# Substitutions in a minibinder against methylated-DNA--[protein]-cysteine S-methyltransferase

The target is methylated-DNA--[protein]-cysteine S-methyltransferase from Thauera terpenica.

Target sequence: MSDLDAVIALPFGPLGIRSAGAELSELIFLAPDSTLQEPENDTARAAAVALHAWFDDPAAALALPLRACGTPFQRRVWAAISAIPPGQTRSYGELARQLGSAARAVGQACGANPFPLIVPCHRVTSAQGLGGFAHSSGGWLLEVKRWLLRHEGAT

Starting binder sequence: DRRRLRRRRLELRAAEIFLRAIRAQRERGDPSDSYYIVNPDGRPVPVSYEEAIRYFEAIIRRLR

Folding the sequences together gives this model.
């Protein structure tokens, strides 16, 4: 469970960082009461510094080396999500039409995203509202999604 | 102003740390054909070691 290389505080809540060599392998939204953890290696430290600077100044650019992963379909979904600008959203159905797929398959690929926040799956919504987030449709994860959308001016 | 200068210093330090780590990984001969870099507009793209190194070198030159 706690094989994270850092747990840092961001304005929406704690974020876990997992690294592999010079790359980030996963970012994980964590429950609000999670214990913070100082970075255990240089890659995690650099990510923590970059993320803190980015949230302190919304005009800051963010450059993180992310380990590629996922099936070819997952990567196509994540690329389509990454093209959604801050302040905008797309529905699961819209993305499915763009990708020649179905909303359910897109939703599952969104939930499998190892880099939430950076691959901005919080910008994907249902036709009737926020939809799910990280395989969840309620609780503190939805509050993170709401915070991120408001922070970006999408709501 | 002072907030922009502090941000610039932190971004520079992070980029230098990443560049050192990427160069060390390449020197060891670790394969990597799946590096993703988040573009300024938030879009990750796959890159080689050489592309990642050039990317962070350019950031460092811009921020110094």

All structures and binding effects described here come from computation rather than experiment.

## Helix 1 and the strands

Arg4→Trp, Tyr36→Met and Phe56→Tyr in the starting binder: a probable wash for predicted binding. Position 36, in strand 1, trades contact with target Leu66 for target Val119. In helix 2, Tyr56 stays against target Ala63 and adds a hydrogen bond to its backbone, while position 4 in helix 1 has no lasting contact in either form. The changes bring no net benefit, and the starting design is retained.

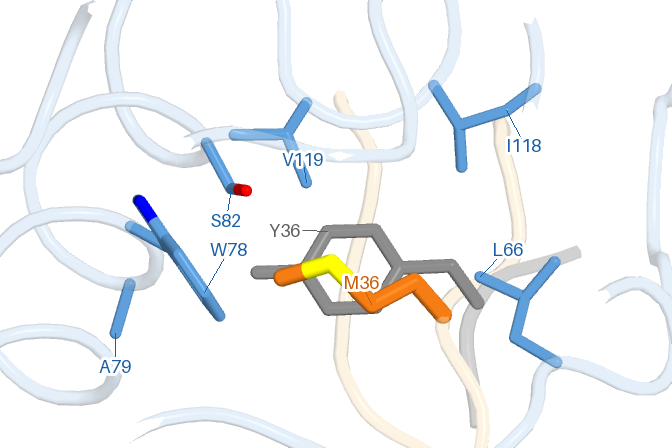
Tyr36→Met near target Leu66, Ile118 and Val119, with the old binder overlaid on the new pose, the old side chain gray, the new one orange and target residues blue. Each close-up shows one of several predicted models, with close polar atoms joined by dashes; the discussion ignores those that don't recur across predictions.

Ala21→Leu strengthens predicted binding to the target. In helix 1, the alanine reaches only target Ala22, whereas leucine also lies against target Asp42 and Thr43. The longer nonpolar side chain probably fills space that a methyl group leaves open. This mutant becomes the best design so far.

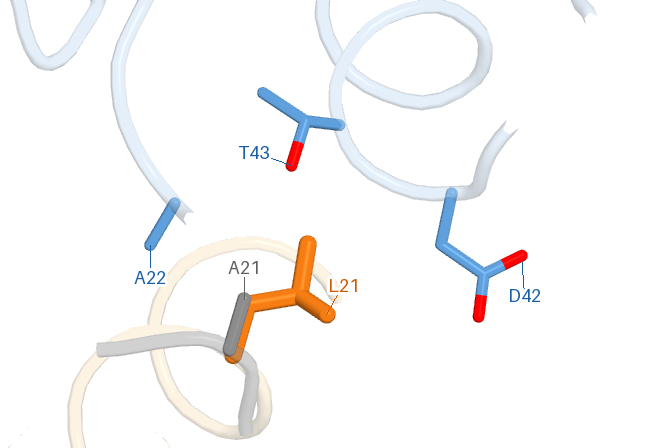
Ala21→Leu with target Ala22, Asp42 and Thr43.

For the Leu10→Phe, Ser32→Asp and Tyr36→Ser mutant, predicted binding deteriorates sharply. Beforehand, binder Leu10 rests on target Val49, and binder Tyr36 covers target Leu66 and Ala68 while pairing with the Leu66 backbone. The binder's loop residue Ser32 has no persistent partner. The mutant cannot be placed reliably, so crowding by phenylalanine and lost packing by serine are only possible explanations. It is discarded.

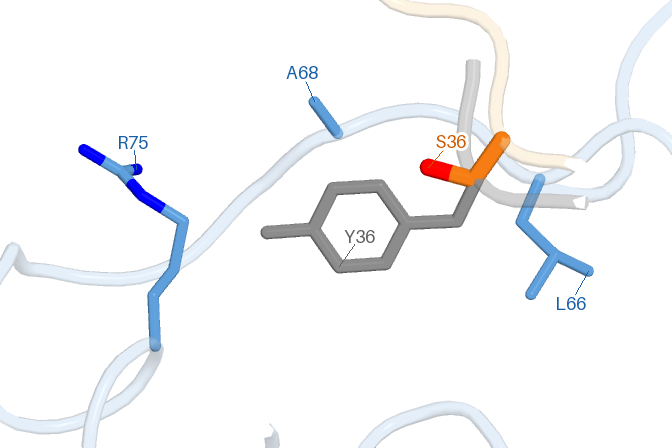
Tyr36→Ser with target Leu66, Ala68 and Arg75.

Pro46→Glu in strand 2: a predicted impairment. The proline has no regular contact, and the glutamate forms a salt bridge with target Arg75. Other contacts appear, including binder Arg43 against target Ala83, but binder Gln25 loses its hydrogen bond to the target Ala22 backbone. That loss, or the loss of proline's rigidity, may outweigh the new charge pair. Pro46 stays.

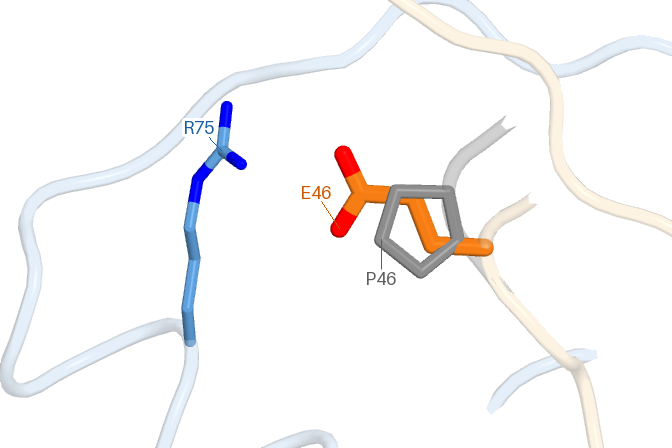
Pro46→Glu with target Arg75.

Combining Arg20→Asn, Leu21→His and Asp33→Ile greatly weakens predicted binding. The substitutions replace the leucine that meets target Ala22, Asp42 and Thr43, and the loop aspartate that forms a salt bridge with target Arg67. Binder Arg20 has no stable contact to lose. A more polar residue at 21 and the missing charge at 33 are both plausible causes, but no dependable bound structure emerges to show either. The set is rejected.

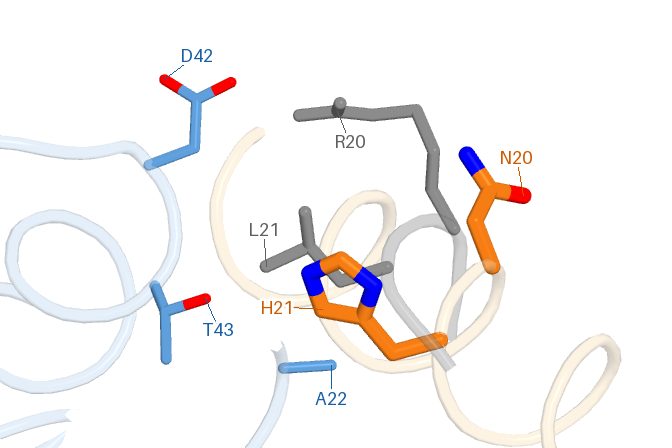
Leu21→His and Arg20→Asn with target Ala22, Asp42 and Thr43.

For the Glu11→Ala, Arg20→His and Phe56→Ile mutant, binding is expected to deteriorate markedly. Binder position 11 only grazes the target before and after, position 20 remains unengaged, and Ile56 still meets target Ala63. Elsewhere, the salt bridge from binder Arg7 to target Asp57 disappears, although binder Val38 gains a backbone hydrogen bond with target Leu62. These contacts do not clearly explain so large a decline, and the mutant is dropped.

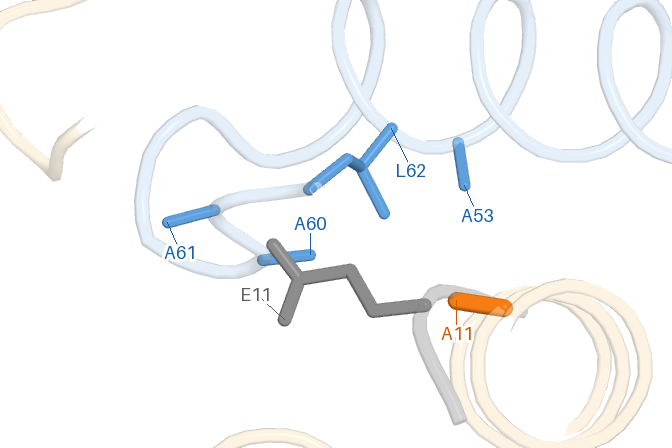
Glu11→Ala with target Ala53, Ala60, Ala61 and Leu62.

Leu10→Phe, Leu21→Lys and Pro44→Asn together: a large predicted impairment. The original residues all supply nonpolar packing, Leu10 on target Val49, Leu21 on target Ala22, Asp42 and Thr43, and Pro44 in strand 2 on target Ser82. The mutant has no trustworthy placement and is not kept. Phenylalanine at 10 and a polar residue at 21 each recur in a much poorer mutant, which casts suspicion on both without isolating either.

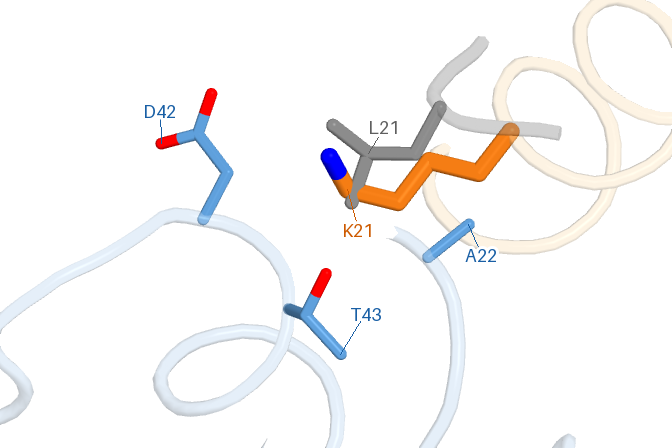
Leu21→Lys with target Ala22, Asp42 and Thr43.

## Strand 1, the adjoining loop and the middle of helix 1

Pro40→Phe weakens modelled binding to the target. The proline, in the loop between the binder's strands, only brushes target Ala61, while phenylalanine settles against target Trp54. Aromatic contact is often favorable, but here it may not repay the loss of a proline that shapes the turn. Pro40 is retained.

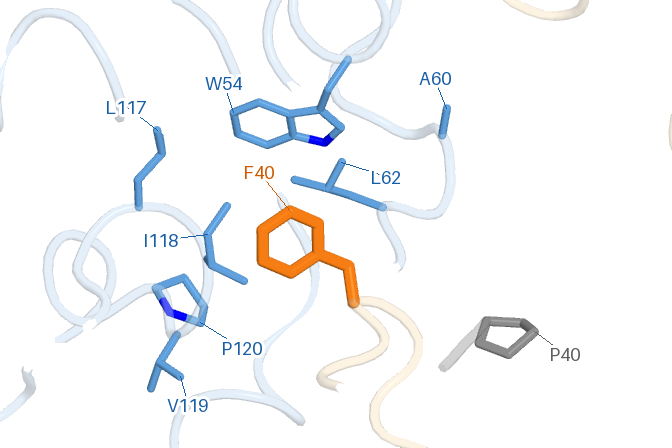
Pro40→Phe near target Trp54, Ala60 and Leu62, with the old binder overlaid on the new pose.

For the Ile22→Pro, Tyr35→Phe and Tyr36→Phe mutant, predicted binding deteriorates severely. In the best design so far, Ile22 lightly touches target Ala22 and Pro65, Tyr35 lies on target Glu23 and Pro65, and Tyr36 meets target Leu66 and Ala68. The mutant's binding mode is uncertain. Both aromatic rings survive, whereas proline removes a backbone hydrogen bond donor within helix 1, so helix distortion is a reasonable but unproven explanation. None of these substitutions is carried forward.

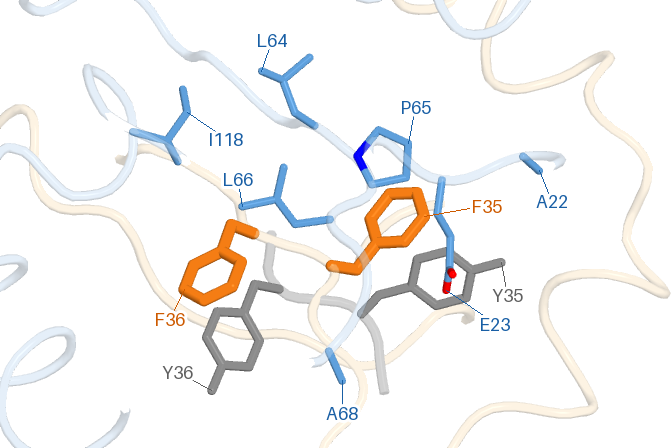
Tyr35→Phe and Tyr36→Phe with target Glu23, Pro65, Leu66 and Ala68.

Ile37→Val in strand 1: a predicted wash. Isoleucine makes only glancing contact with target Ala63, Leu64 and Pro65, and valine is similarly marginal beside target Leu64 and Leu66. Both are β-branched residues suited to a strand, which may explain the tolerance. The best design so far keeps Ile37.

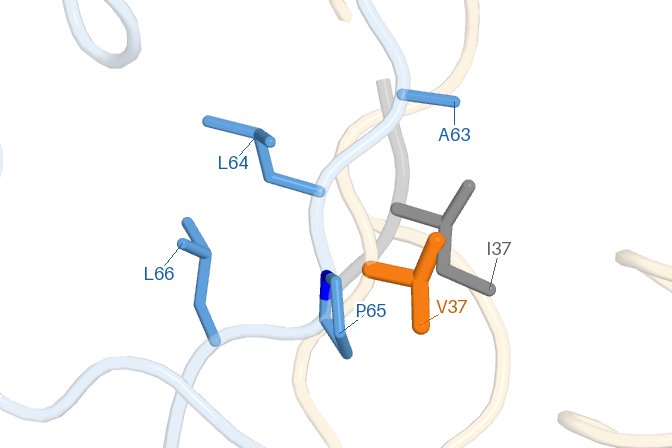
Ile37→Val with target Ala63, Leu64, Pro65 and Leu66.

Phe18→Tyr weakens computed binding to the target. This helix 1 phenylalanine sits among target Ala46, Ala47, Leu64 and Pro65. Tyrosine keeps most of that packing and hydrogen bonds to the backbone of target Thr43 and Ala47. Burying a hydroxyl in this nonpolar site probably costs more, through crowding or lost hydration, than the bonds return. Phe18 remains.

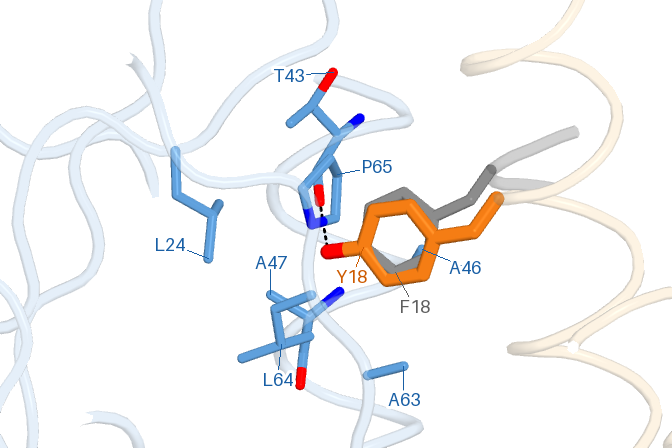
Phe18→Tyr with target Thr43, Ala46, Ala47, Leu64 and Pro65.

## The strand pair and both helices

For the Arg13→Glu, Tyr36→Leu and Pro44→Leu mutant, predicted binding improves greatly. Glu13 in helix 1 lies against target Val49, where arginine had no sustained contact. Leu36 preserves the backbone pairing with target Leu66 and the packing on target Leu66 and Ala68, and also reaches target Arg75. Whereas Pro44 rested on target Ser82, Leu44 engages target Trp78, Ala79 and Val119 and makes a backbone hydrogen bond with that serine.

Nearby, binder Gly42 pairs with the backbone of target Ala83, and further off, binder Ile22 and Phe56 close onto target Pro65. Covering the hydrophobic patch around target Trp78 is an attractive explanation, but no substitution is tested alone. All three are carried forward with Leu21 as the best design so far.

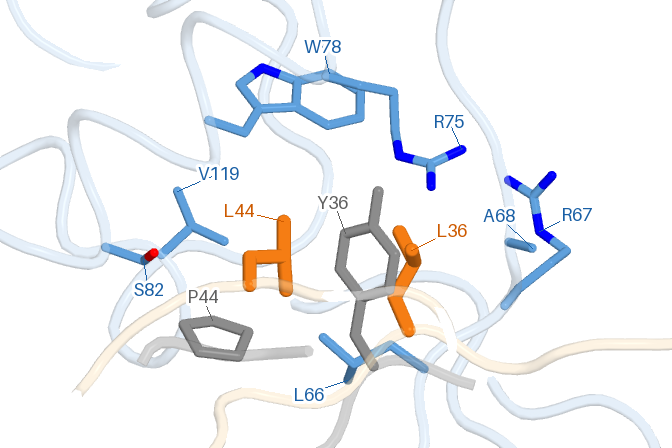
Tyr36→Leu and Pro44→Leu with target Leu66, Arg75, Trp78, Ser82 and Val119.

Ile17→Thr, Ile59→Tyr and Arg62→Ser together: a predicted impairment. In helix 1, Ile17 spans target Asp42 and Ala46, but the smaller, more polar threonine retains only the alanine. In helix 2, Tyr59 firms up a faint contact with target Ala63, and position 62 stays unengaged. Binder Arg6, Glu13 and Gln25 lose their links to target Asp56, Val49 and Glu23, respectively, suggesting a looser fit along helix 1. The mutant is set aside.

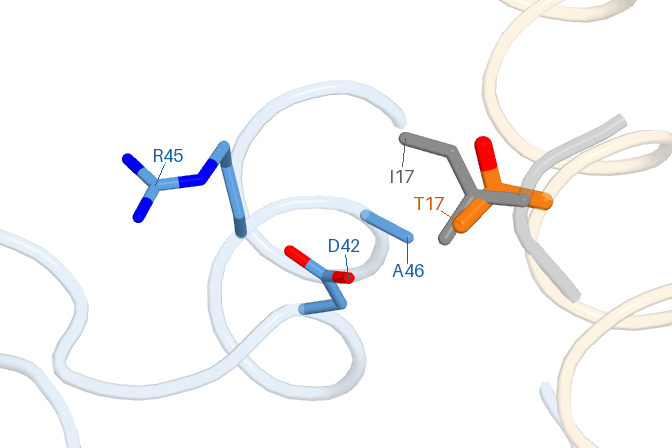
Ile17→Thr with target Asp42, Arg45 and Ala46.

Glu11→Leu leaves predicted binding essentially unchanged. The glutamate skims target Ala53, Ala60 and Ala61, while leucine sits more firmly on target Ala50 and Ala53. This nonpolar gain may be offset by losing the salt bridge from binder Arg6 to target Asp56 and the contact of binder Glu13 with target Val49. Glu11 is kept.

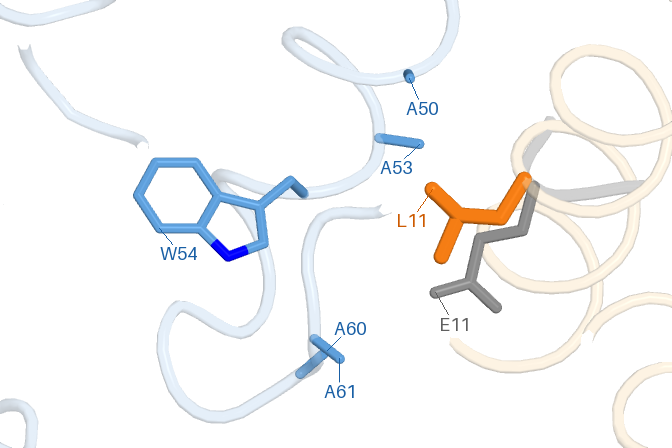
Glu11→Leu with target Ala50, Ala53, Ala60 and Ala61.

## Around target Ala22, Glu23 and Pro65

For the Gln25→Glu, Val45→Arg and Ile59→Tyr mutant, computed binding deteriorates steeply. Gln25 in helix 1 hydrogen bonds to target Glu23 and the target Ala22 backbone. Glutamate keeps the backbone bond but brings a negative charge close to target Glu23. Binder position 45 has no consistent contact either way, and binder Tyr59 again meets target Ala63. Binder Arg6, Glu13 and Leu36 release target Asp56, Val49 and Arg75, respectively. Charge repulsion probably contributes, though Tyr59 also appears in another poorer mutant and cannot be cleared. The set is not adopted.

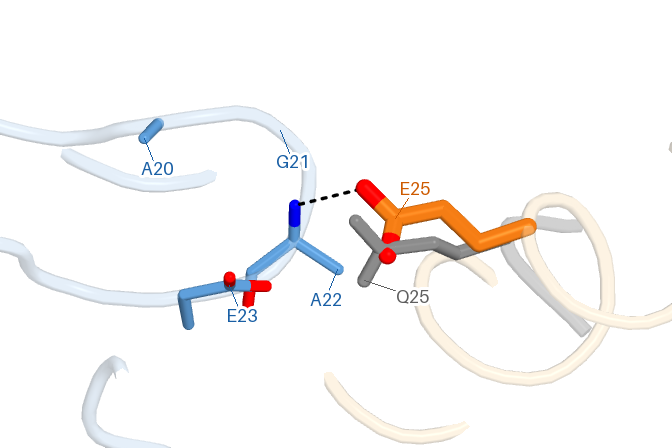
Gln25→Glu with target Gly21, Ala22 and Glu23.

Asp33→Lys, Tyr35→Phe and Ile37→Val together: a probable wash in modelled binding. Binder Asp33 has no steady partner in the best design so far, and lysine forms a salt bridge with target Glu23. Phe35 keeps contact with that glutamate but loses target Pro65, while Val37 remains peripheral. Small gains and losses may cancel, and the best design so far is unchanged.

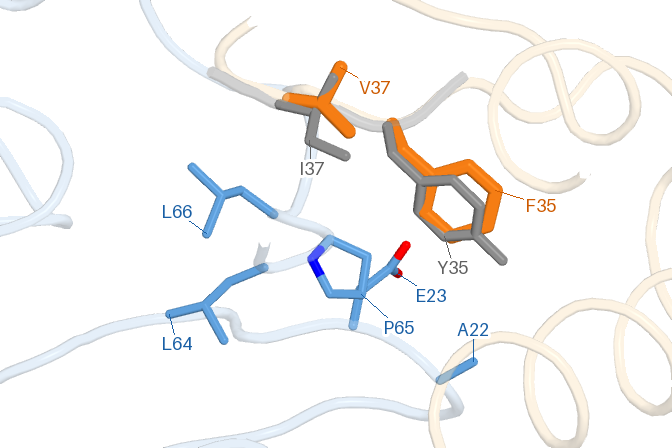
Tyr35→Phe and Ile37→Val with target Glu23, Leu64 and Pro65.

Ile22→Val weakens predicted binding to the target. Isoleucine in helix 1 presses against target Pro65, whereas the shorter valine scarcely reaches it or target Ala22. The backbone bond between binder Gly42 and target Ala83 is also lost, and new contacts from binder Glu11 and Ile37 apparently do not compensate. The extra carbon of isoleucine seems useful here, and Ile22 is retained.

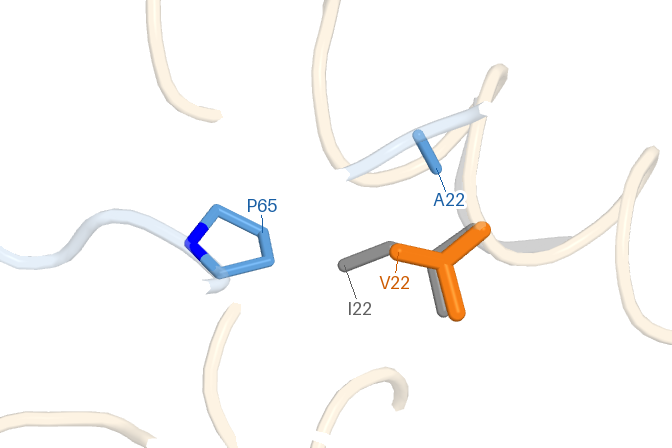
Ile22→Val with target Ala22 and Pro65.

## The whole interface

The best design overall carries Arg13→Glu, Ala21→Leu, Tyr36→Leu and Pro44→Leu. It is predicted to bind far better than the starting binder, and its interface is modelled with confidence.

Final binder sequence: DRRRLRRRRLELEAAEIFLRLIRAQRERGDPSDSYLIVNPDGRLVPVSYEEAIRYFEAIIRRLR

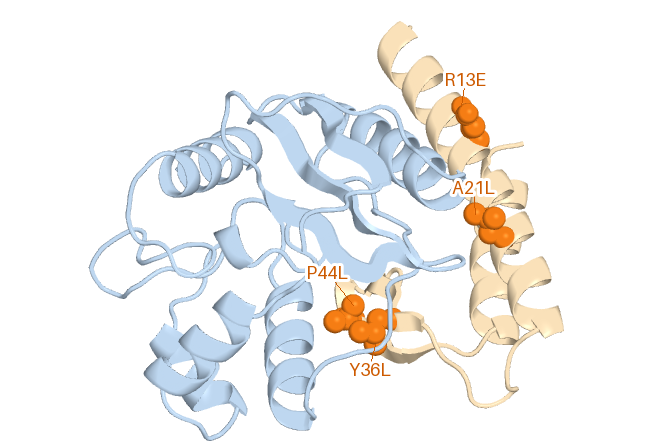
The final complex, with the target pale blue, the binder pale orange and side chains that differ from the start as orange spheres.

The predictions favor a nonpolar face on helix 1, where binder Leu10, Ala14, Ile17 and Phe18 follow the target's alanine-rich helix. Single substitutions support phenylalanine over tyrosine at 18, leucine over alanine at 21 and isoleucine over valine at 22. Polar contacts flank this face: binder Arg6 and Arg7 pair with target Asp56 and Asp57, and the neutral amide of binder Gln25 suits target Ala22 and Glu23.

On the strands, the predictions favor backbone pairing with target Leu66 and Ala83, and leucines at binder positions 36 and 44, the latter reaching target Trp78 and Val119. Support for these leucines is shared with binder Glu13. Binder Tyr35, Tyr55 and Phe56 add aromatic cover around target Ala63 and Pro65, and binder Val38 meets target Ile118. The binder tolerates leucine at 11 and valine at 37.

The predictions disfavor Pro40→Phe and Pro46→Glu. With less certainty, because they occur only in combinations, they also disfavor phenylalanine at binder position 10, polar residues at 17 or 21, proline at 22 and a negative charge at 25. Overall, they favor closely fitted nonpolar packing over the mere addition of a hydrogen bond or salt bridge.